# A helical minibinder on the V89–L166 face of a GNAT acetyltransferase

Target, a GNAT family N-acetyltransferase from Sphingomonadales (possibly one domain of it): MIPVVTTARLRLRPHTPDDIDAATAMWADRTVTRFTGGRAFTREESWARLLRYTGTWDWFGYGFWAVEEIESGSYVGQLGLGEFARDTVPPLPLVPEVGWSFVAAAHGRGFASEGVRAALAWADANVAADRTMCLIDPANTASIRVAQRCGFAAVDPVVYKTTPSLRFERMRGASAASAG

Starting binder, a 64-residue minibinder: MSELEEFFLNWYRDLVGSEELAREFLRALDNGDPVPERPMAFLSPPMRIWARAAFNQIRRERAQ

Predicted complex (target, then binder):
């Protein structure tokens, strides 16, 4: 059973088929996909992505949540831990990868840091991995700041397909708030 | 030559369009020198961040 995680403003919950319209709208927005290929995703591609999340949870005991704003009940994004089998140079270590995407209207409100921090707290208690990682385009300064706020530190970079990517790691239990 | 080193040199050559500048990285790697700043100046600031980190990784790998 996929857990529900609640923060002050966010509910991290299982995706359901009813999320397809909101997820399609989010991934069709080029400001959201700017650093994930730079093109809008089709509804069919979004459907395949939602179905993949169920498989990730089933296989690994972690995955991506739908992110809902508590006050409005609105879908505001997705985030979680994944296994993507990425084709990188050099190869990635066998470490869960953290990712997040939010609708444009949710940007600049601290939601990514709030949600990712909660997901990591859950993972510290429930996932057997000693560390997590994320891959971030060097130009994506907003996501770099989120990673840093959540306790990620820069490590050796990779190339994903033909795209240079920064790589960050976080040890279980690490918190940027305590690093100050 | 590692896959990362081969990518790095080809990527720089293609992006900046200068074999001479790309070879400055190779000469620095061959000598065990720090990242050369002249060819770095032709990269955008985000690409400099990645390139410096990648160069330093390649340099460490060669030293092993």
């Amino acid at each position: 059973m996929i857990p529900v995680v609640t923060t002050a403003r966010l509910r991290l919950r299982p995706h359901t088929p009813d999320d397809i319209d909101a997820a399609t709208a989010m991934w069709a927005d080029r400001t959201v996909t700017r650093f994930t290929g730079g093109r809008a995703f089709t509804r069919e591609e979004s459907w395949a992505r939602l179905l993949r999340y169920t498989g990730t949870w089933d296989w690994f005991g972690y995955g991506f949540w739908a992110v809902e704003e508590i006050e409005s009940g609105s879908y505001v994004g997705q985030l979680g831990l994944g296994e993507f089998a990425r084709d990188t140079v050099p190869p990635l270590p066998l470490v869960p990868e953290v990712g997040w995407s939010f609708v444009a209207a949710a940007h600049g409100r601290g939601f990514a840091s709030e949600g990712v921090r909660a997901a990591l707290a859950w993972a510290d208690a429930n996932v057997a991995a000693d560390r997590t990682m994320c891959l971030i385009d060097p130009a994506n300064t907003a996501s770099i700041r989120v990673a840093q706020r959540c306790g990620f530190a820069a490590v050796d970079p990779v190339v994903y397909k033909t795209t240079p990517s920064l790589r960050f790691e976080r040890m279980r239990g690490a918190s940027a708030a305590s690093a100050g | 030559m590692s896959e990362l080193e081969e990518f790095f040199l080809n990527w720089y050559r293609d992006l900046v369009g200068s074999e001479e500048l790309a070879r400055e990285f190779l000469r620095a790697l061959d000598n065990g020198d720090p990242v050369p700043e002249r060819p770095m100046a032709f990269l955008s600031p985000p690409m400099r961040i990645w390139a410096r980190a990648a160069f330093n990784q390649i340099r460490r790998e060669r030293a092993q």

## The site

GNAT enzymes transfer an acetyl group from acetyl-CoA to a substrate. The target surface considered here combines strand residues V89, V158, V159, P164, S165 and L166 with loop residues P90, P138, A139, D156 and P157. It is mostly nonpolar and rich in proline, with one acidic residue, D156, at its edge.

Two binder helices cover it. From helix 1, E3 contacts V89, L4 contacts P90, F7 contacts V159 and T162, and W11 contacts P164. From helix 4, P46 and M47 sit at P138, I49 meets L166, A53 lies against P157, and R60 forms a salt bridge with D156. W50 spans P138, P157, V159, P164, S165 and L166 and hydrogen-bonds to the backbone of V158.

The interfaces here are model-generated and their binding effects are predicted by scoring them, so structures and outcomes alike are computed, not measured.

## Helix 4 beside D156 and P157

The first design carries Q57A. In the starting binder, Q57 lies against the target's D156, close to where the binder's R60 makes its salt bridge. The change is computed to be highly favorable, and this design becomes the current lead. A57 still touches D156. A likely reason is size: the short, nonpolar side chain keeps the contact without having to fit a longer polar group beside the acid.

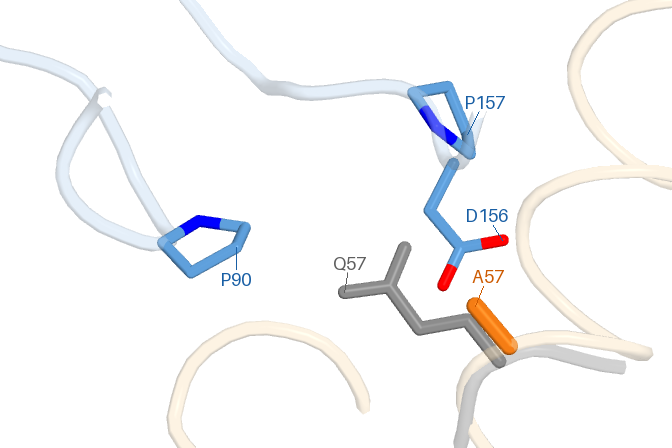
Q57A on the binder, with the old side chain in gray, the new one in orange and target residues P90, D156 and P157 in blue. Here and below, any dashes link polar atoms that lie close in one sampled model; some don't hold up in repeat predictions, and the text doesn't count them.

The next design combines E3F on helix 1 with A53P and A54V on helix 4. E3 contacts V89 of the target, A53 rests on P157, and A54 only grazes P157. Together the changes score far below the current lead, which stays in place. The model gives no reliable placement for this variant, so its new contacts cannot be read. Proline in the middle of a helix generally disrupts it, which may contribute, but the three changes are not separated.

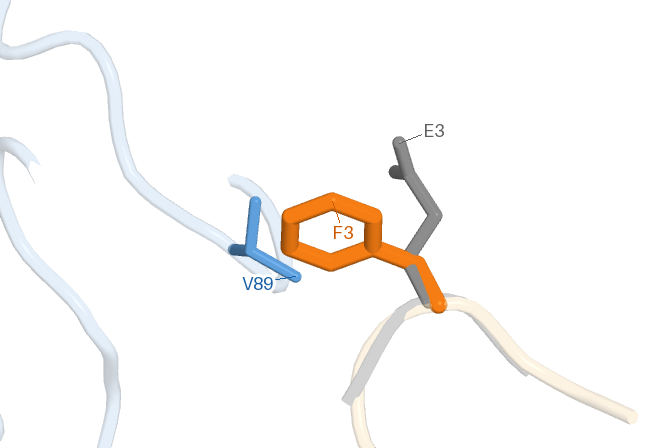
E3F laid onto the earlier design's pose, with target residue V89.

## Helix 1 over V89, P90 and V159

Two changes on helix 1 come next, L4W and F7A. L4 touches only P90 of the target, while F7 contacts V159 and T162. The pair is superior by the score, and it is carried forward. W4 now reaches V89, P90, P157, V158 and V159, and A7 sits against V89 and V159. Elsewhere, M47 gains P164 and I49 loses L166. The likely reason is an exchange of bulk: a broad aromatic ring at position 4 covers more of the nonpolar surface, with a small residue beside it at position 7. The design does not show how much each change contributes.

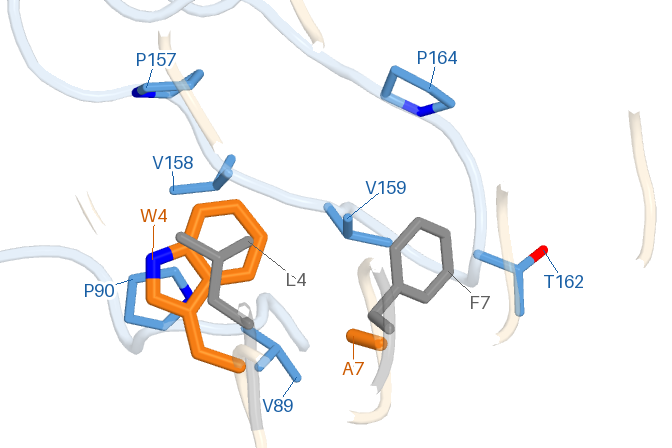
L4W and F7A, with target residues V89, P90, P157, V158, V159, T162 and P164.

## Helix 4 at the P138–A139 loop

The following design has L15E, L26A and P46A. L15 and L26 have no steady contact with the target; P46 lies against P138 and A139. The calculation favors this combination over the current lead, and it takes over that role. A46 keeps the same two contacts, and positions 15 and 26 remain without any. The contacts therefore do not explain the gain, nor do they say which change brings it.

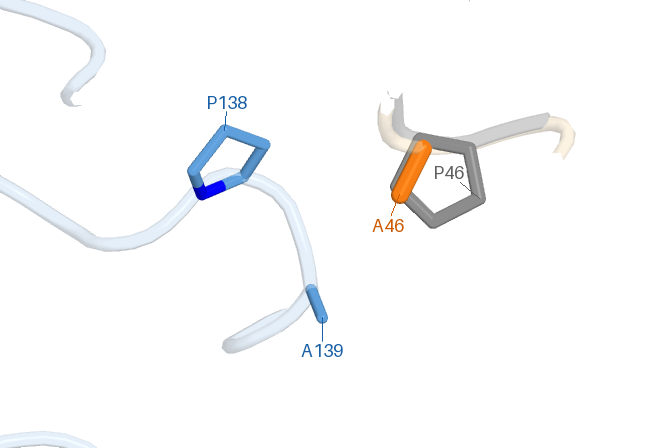
P46A, with target residues P138 and A139.

Position 46 is then changed alone, by A46M. The alanine it replaces touches P138 and A139. This design is disfavored by the calculation, and the current lead is kept. M46 holds both contacts and adds T141, so extra reach does not translate into a better prediction. One possible reason is that the long, flexible side chain gives up more freedom than its added contact repays.

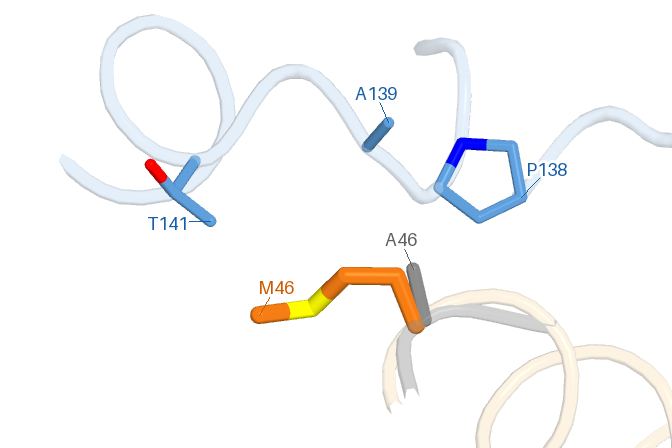
A46M, with target residues P138, A139 and T141.

The same alanine, with the same two neighbors, is next replaced by glutamate, A46E. By the score the two are about level, and the current lead is retained. E46 contacts P138 and A139 just as A46 does. Neither target residue carries a charge, so the glutamate probably finds no partner there, nor any strong repulsion.

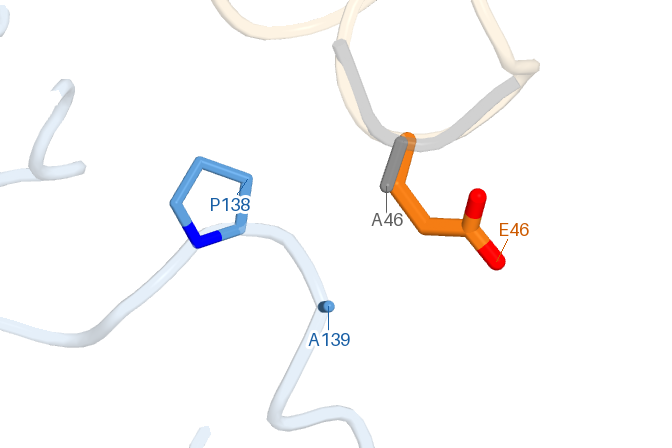
A46E, with target residues P138 and A139.

## The tryptophans and M47 around P164

The next design replaces two tryptophans, with W11Q on helix 1 and W50L on helix 4. W11 touches P164 of the target. W50 contacts P138, P157, V159, P164, S165 and L166, and by now hydrogen-bonds to the backbone of both V158 and S165. The double change is computed to be strongly unfavorable, and the current lead stands. No dependable pose emerges. Leucine is smaller than tryptophan and cannot form a side-chain hydrogen bond, so the loss at position 50 is a plausible cause, though W11Q is not ruled out as a contributor.

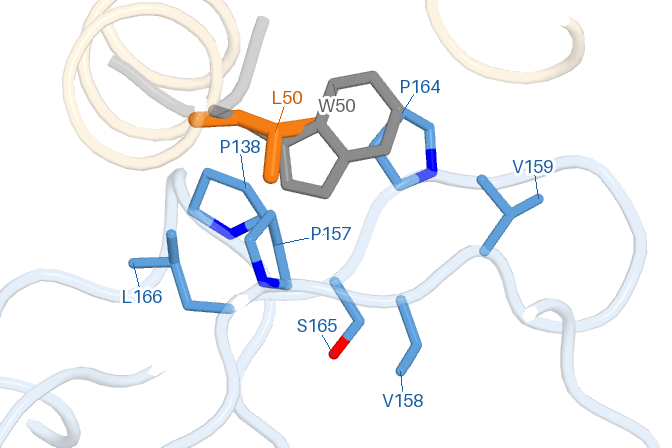
W50L, with target residues P138, P157, V158, V159, P164, S165 and L166.

E3S and M47A come together in the design after that. E3 lies against V89 of the target, and M47 against P138 and P164. The pair scores below the current lead, which is unchanged. S3 has only a marginal contact with V89, and A47 has no steady contact at all. Both new side chains are shorter, and the lost reach probably matters, but the two effects cannot be told apart.

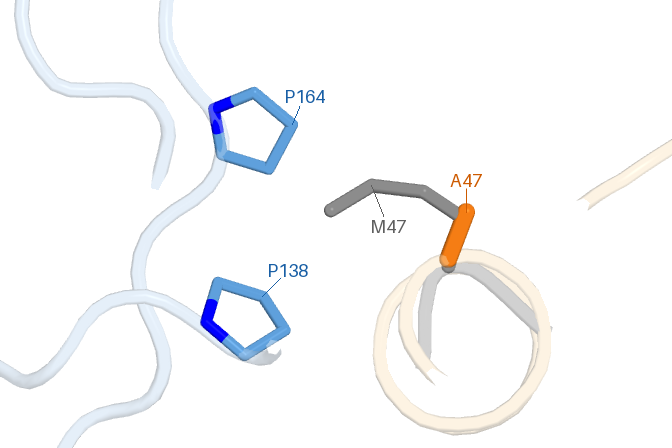
M47A, with target residues P138 and P164.

## Helix 4 and the charge of D156

Three changes now fall on helix 4: A54Q, A57D and R60I. A54 just brushes P157 of the target, A57 rests on D156, and R60 holds the salt bridge with D156. This design is far inferior by the score, and the current lead remains. Its pose is not reliable enough to describe. Charge offers a reasonable explanation: A57D places a second acid near D156, while R60I removes the positive partner. The part played by A54Q is unknown.

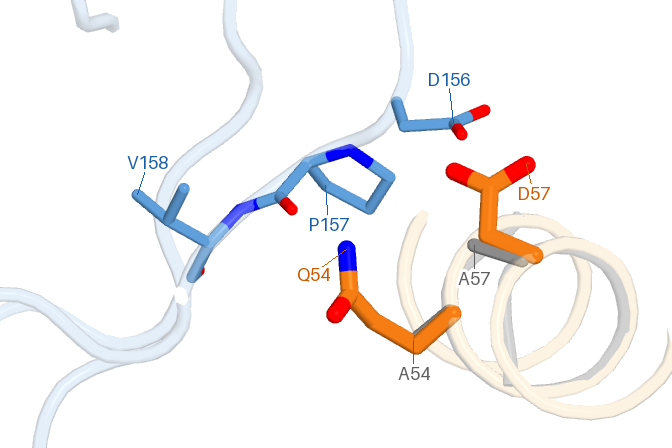
A54Q and A57D laid onto the earlier design's pose, with target residues D156, P157 and V158.

## Helix 1 from P164 to V89

W11T is paired with R62K in the next design. W11 contacts P164 of the target; R62, on helix 4, has no steady target contact. The pair is computed to be favorable and becomes the current lead. T11 still touches P164, and K62, like R62, contacts nothing steadily. A7 gains V159, while M47 loses P138 and keeps P164. Since the smaller threonine preserves the contact at P164, a large aromatic ring is perhaps unnecessary there, although the gain cannot be assigned to W11T alone.

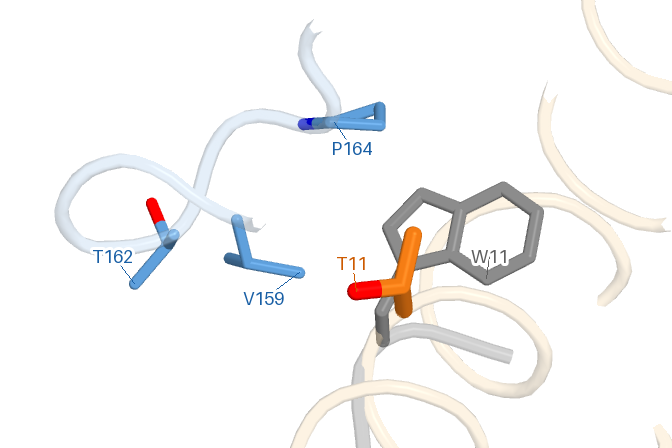
W11T, with target residues V159, T162 and P164.

A single change follows on the same helix, W4S. W4 covers V89, P90, P157 and V158 of the target. The score puts this design far below the current lead, which is not replaced. The variant has no trustworthy pose. Serine is small and polar, so it probably cannot replace the tryptophan's wide nonpolar contact, and here no other change shares the blame.

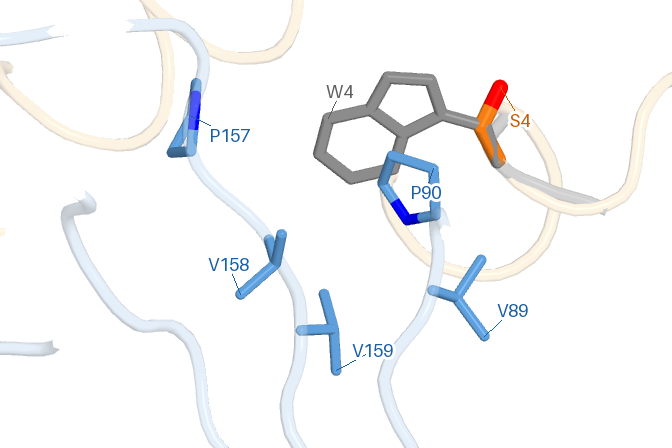
W4S laid onto the earlier design's pose, with target residues V89, P90, P157, V158 and V159.

W4L, A7F and A46P then restore the starting residues at three positions at once. W4 has the contacts just described, A7 touches V89 and V159, and A46 meets P138 and A139. The combination is strongly disfavored by the calculation, so the current lead holds. Again the pose is too uncertain for its contacts to be read. Leucine offers less surface than tryptophan, which fits the result of W4S, but the shares of A7F and A46P stay open.

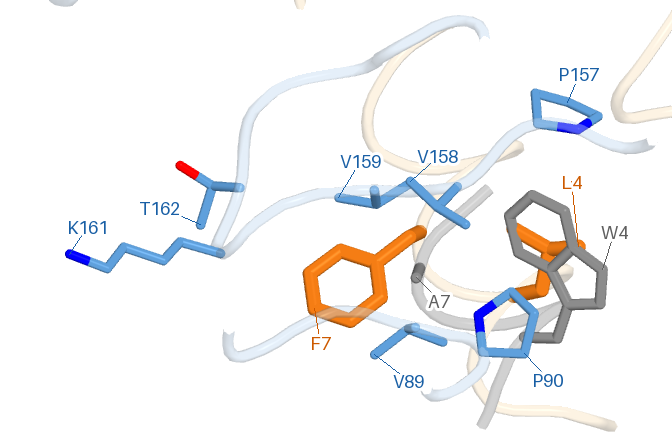
W4L and A7F, with target residues V89, P90, P157, V158, V159, K161 and T162.

## Helix 4 against P157, D156 and P164

The next design has A53S and A57K. A53 lies on P157 of the target and A57 on D156. Together they are computed to be much worse than the current lead, which is kept. There is no dependable pose. Lysine's positive charge might be expected to suit D156, so attraction alone evidently does not rescue the pair; its length or the added polarity may be the problem.

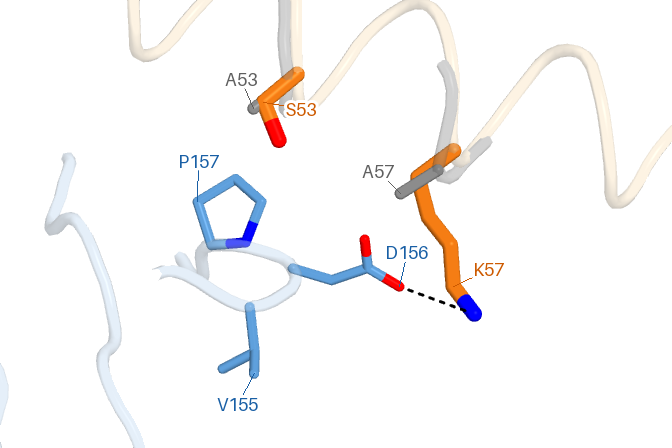
A53S and A57K, with target residues V155, D156 and P157.

A53E tests position 53 by itself, where the alanine contacts P157. It is inferior by the score, and the current lead is unaltered. E53 still touches P157, so the contact survives. The likely cost is a larger, charged side chain set against a nonpolar proline that cannot pair with it.

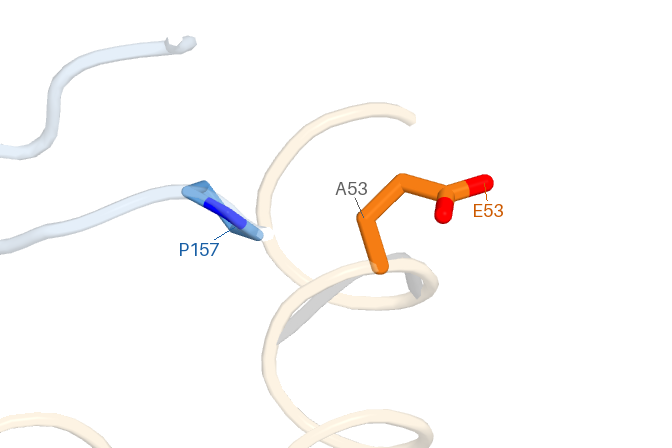
A53E, with target residue P157.

Next come A53P and A54R. A53 rests on P157, and A54 has only a slight contact with the same target residue. This design falls far below the current lead, which stays. The model does not settle on a pose. A proline within the helix is again a possible cause, with the bulky, charged arginine beside it as another.

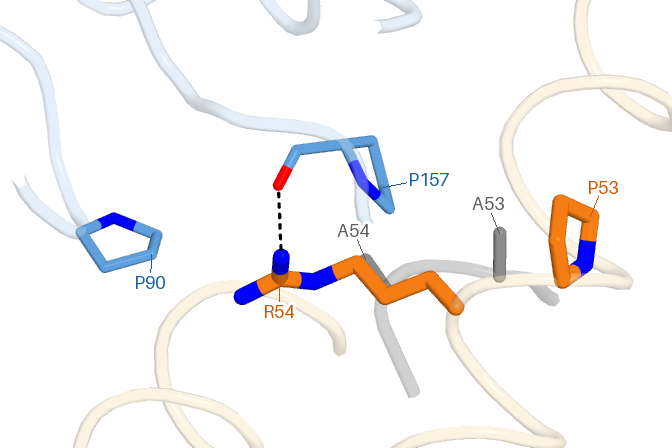
A54R and A53P, with target residues P90 and P157.

Finally, M47L is combined with A57N. M47 contacts P164 of the target, and A57 contacts D156. The pair is computed to be highly unfavorable, leaving the current lead in place. L47 keeps P164, and N57 keeps D156 while adding a hydrogen bond to it. Elsewhere, A7 loses V159 and W50 loses its hydrogen bond to the backbone of S165. Those losses may contribute, but they do not clearly account for so large a drop; the new hydrogen bond, at least, does not offset it.

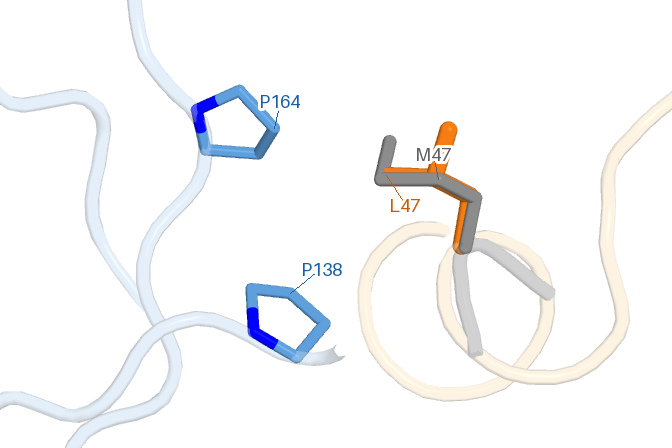
M47L, with target residues P138 and P164.

## The final complex

The final design is the one that introduced W11T and R62K. It also carries Q57A, L4W, F7A, L15E, L26A and P46A, and it scores far above the starting binder.

Final binder: MSEWEEAFLNTYRDEVGSEELAREFARALDNGDPVPERPMAFLSPAMRIWARAAFNAIRREKAQ

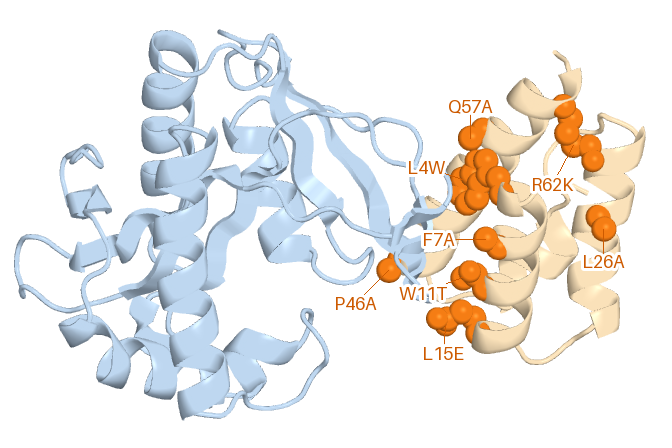
The whole final complex, with the target in pale blue, the binder in pale orange and the side chains that differ from the start as orange spheres.

## What this target wants from a binder

The predictions favor a broad aromatic residue at binder position 4, over the target's V89, P90, P157 and V158. This is the best-supported large contact, since W4S alone is strongly unfavorable. W50 has the widest contacts and hydrogen bonds to the backbone of V158 and S165; keeping it is sensible, though its one replacement came with W11Q.

Small residues are favored where helix 4 runs close to the target. At position 57, alanine scores far above glutamine beside D156, and designs with aspartate, lysine or asparagine there all do badly, each alongside other changes. At position 53, against P157, alanine outscores glutamate directly; serine and proline appear only in poor combinations. Position 46, at P138 and A139, accepts alanine or glutamate about equally, but methionine is worse.

Other preferences are less certain. Alanine at 7 and threonine at 11 belong to favorable pairs, so small side chains seem acceptable there. M47 at P164, E3 at V89 and R60 paired with D156 are worth retaining, because designs that change them score worse, but none was changed alone. What to avoid is proline within helix 4 at position 53, an added acid near D156, and the assumption that one more contact or hydrogen bond means stronger predicted binding.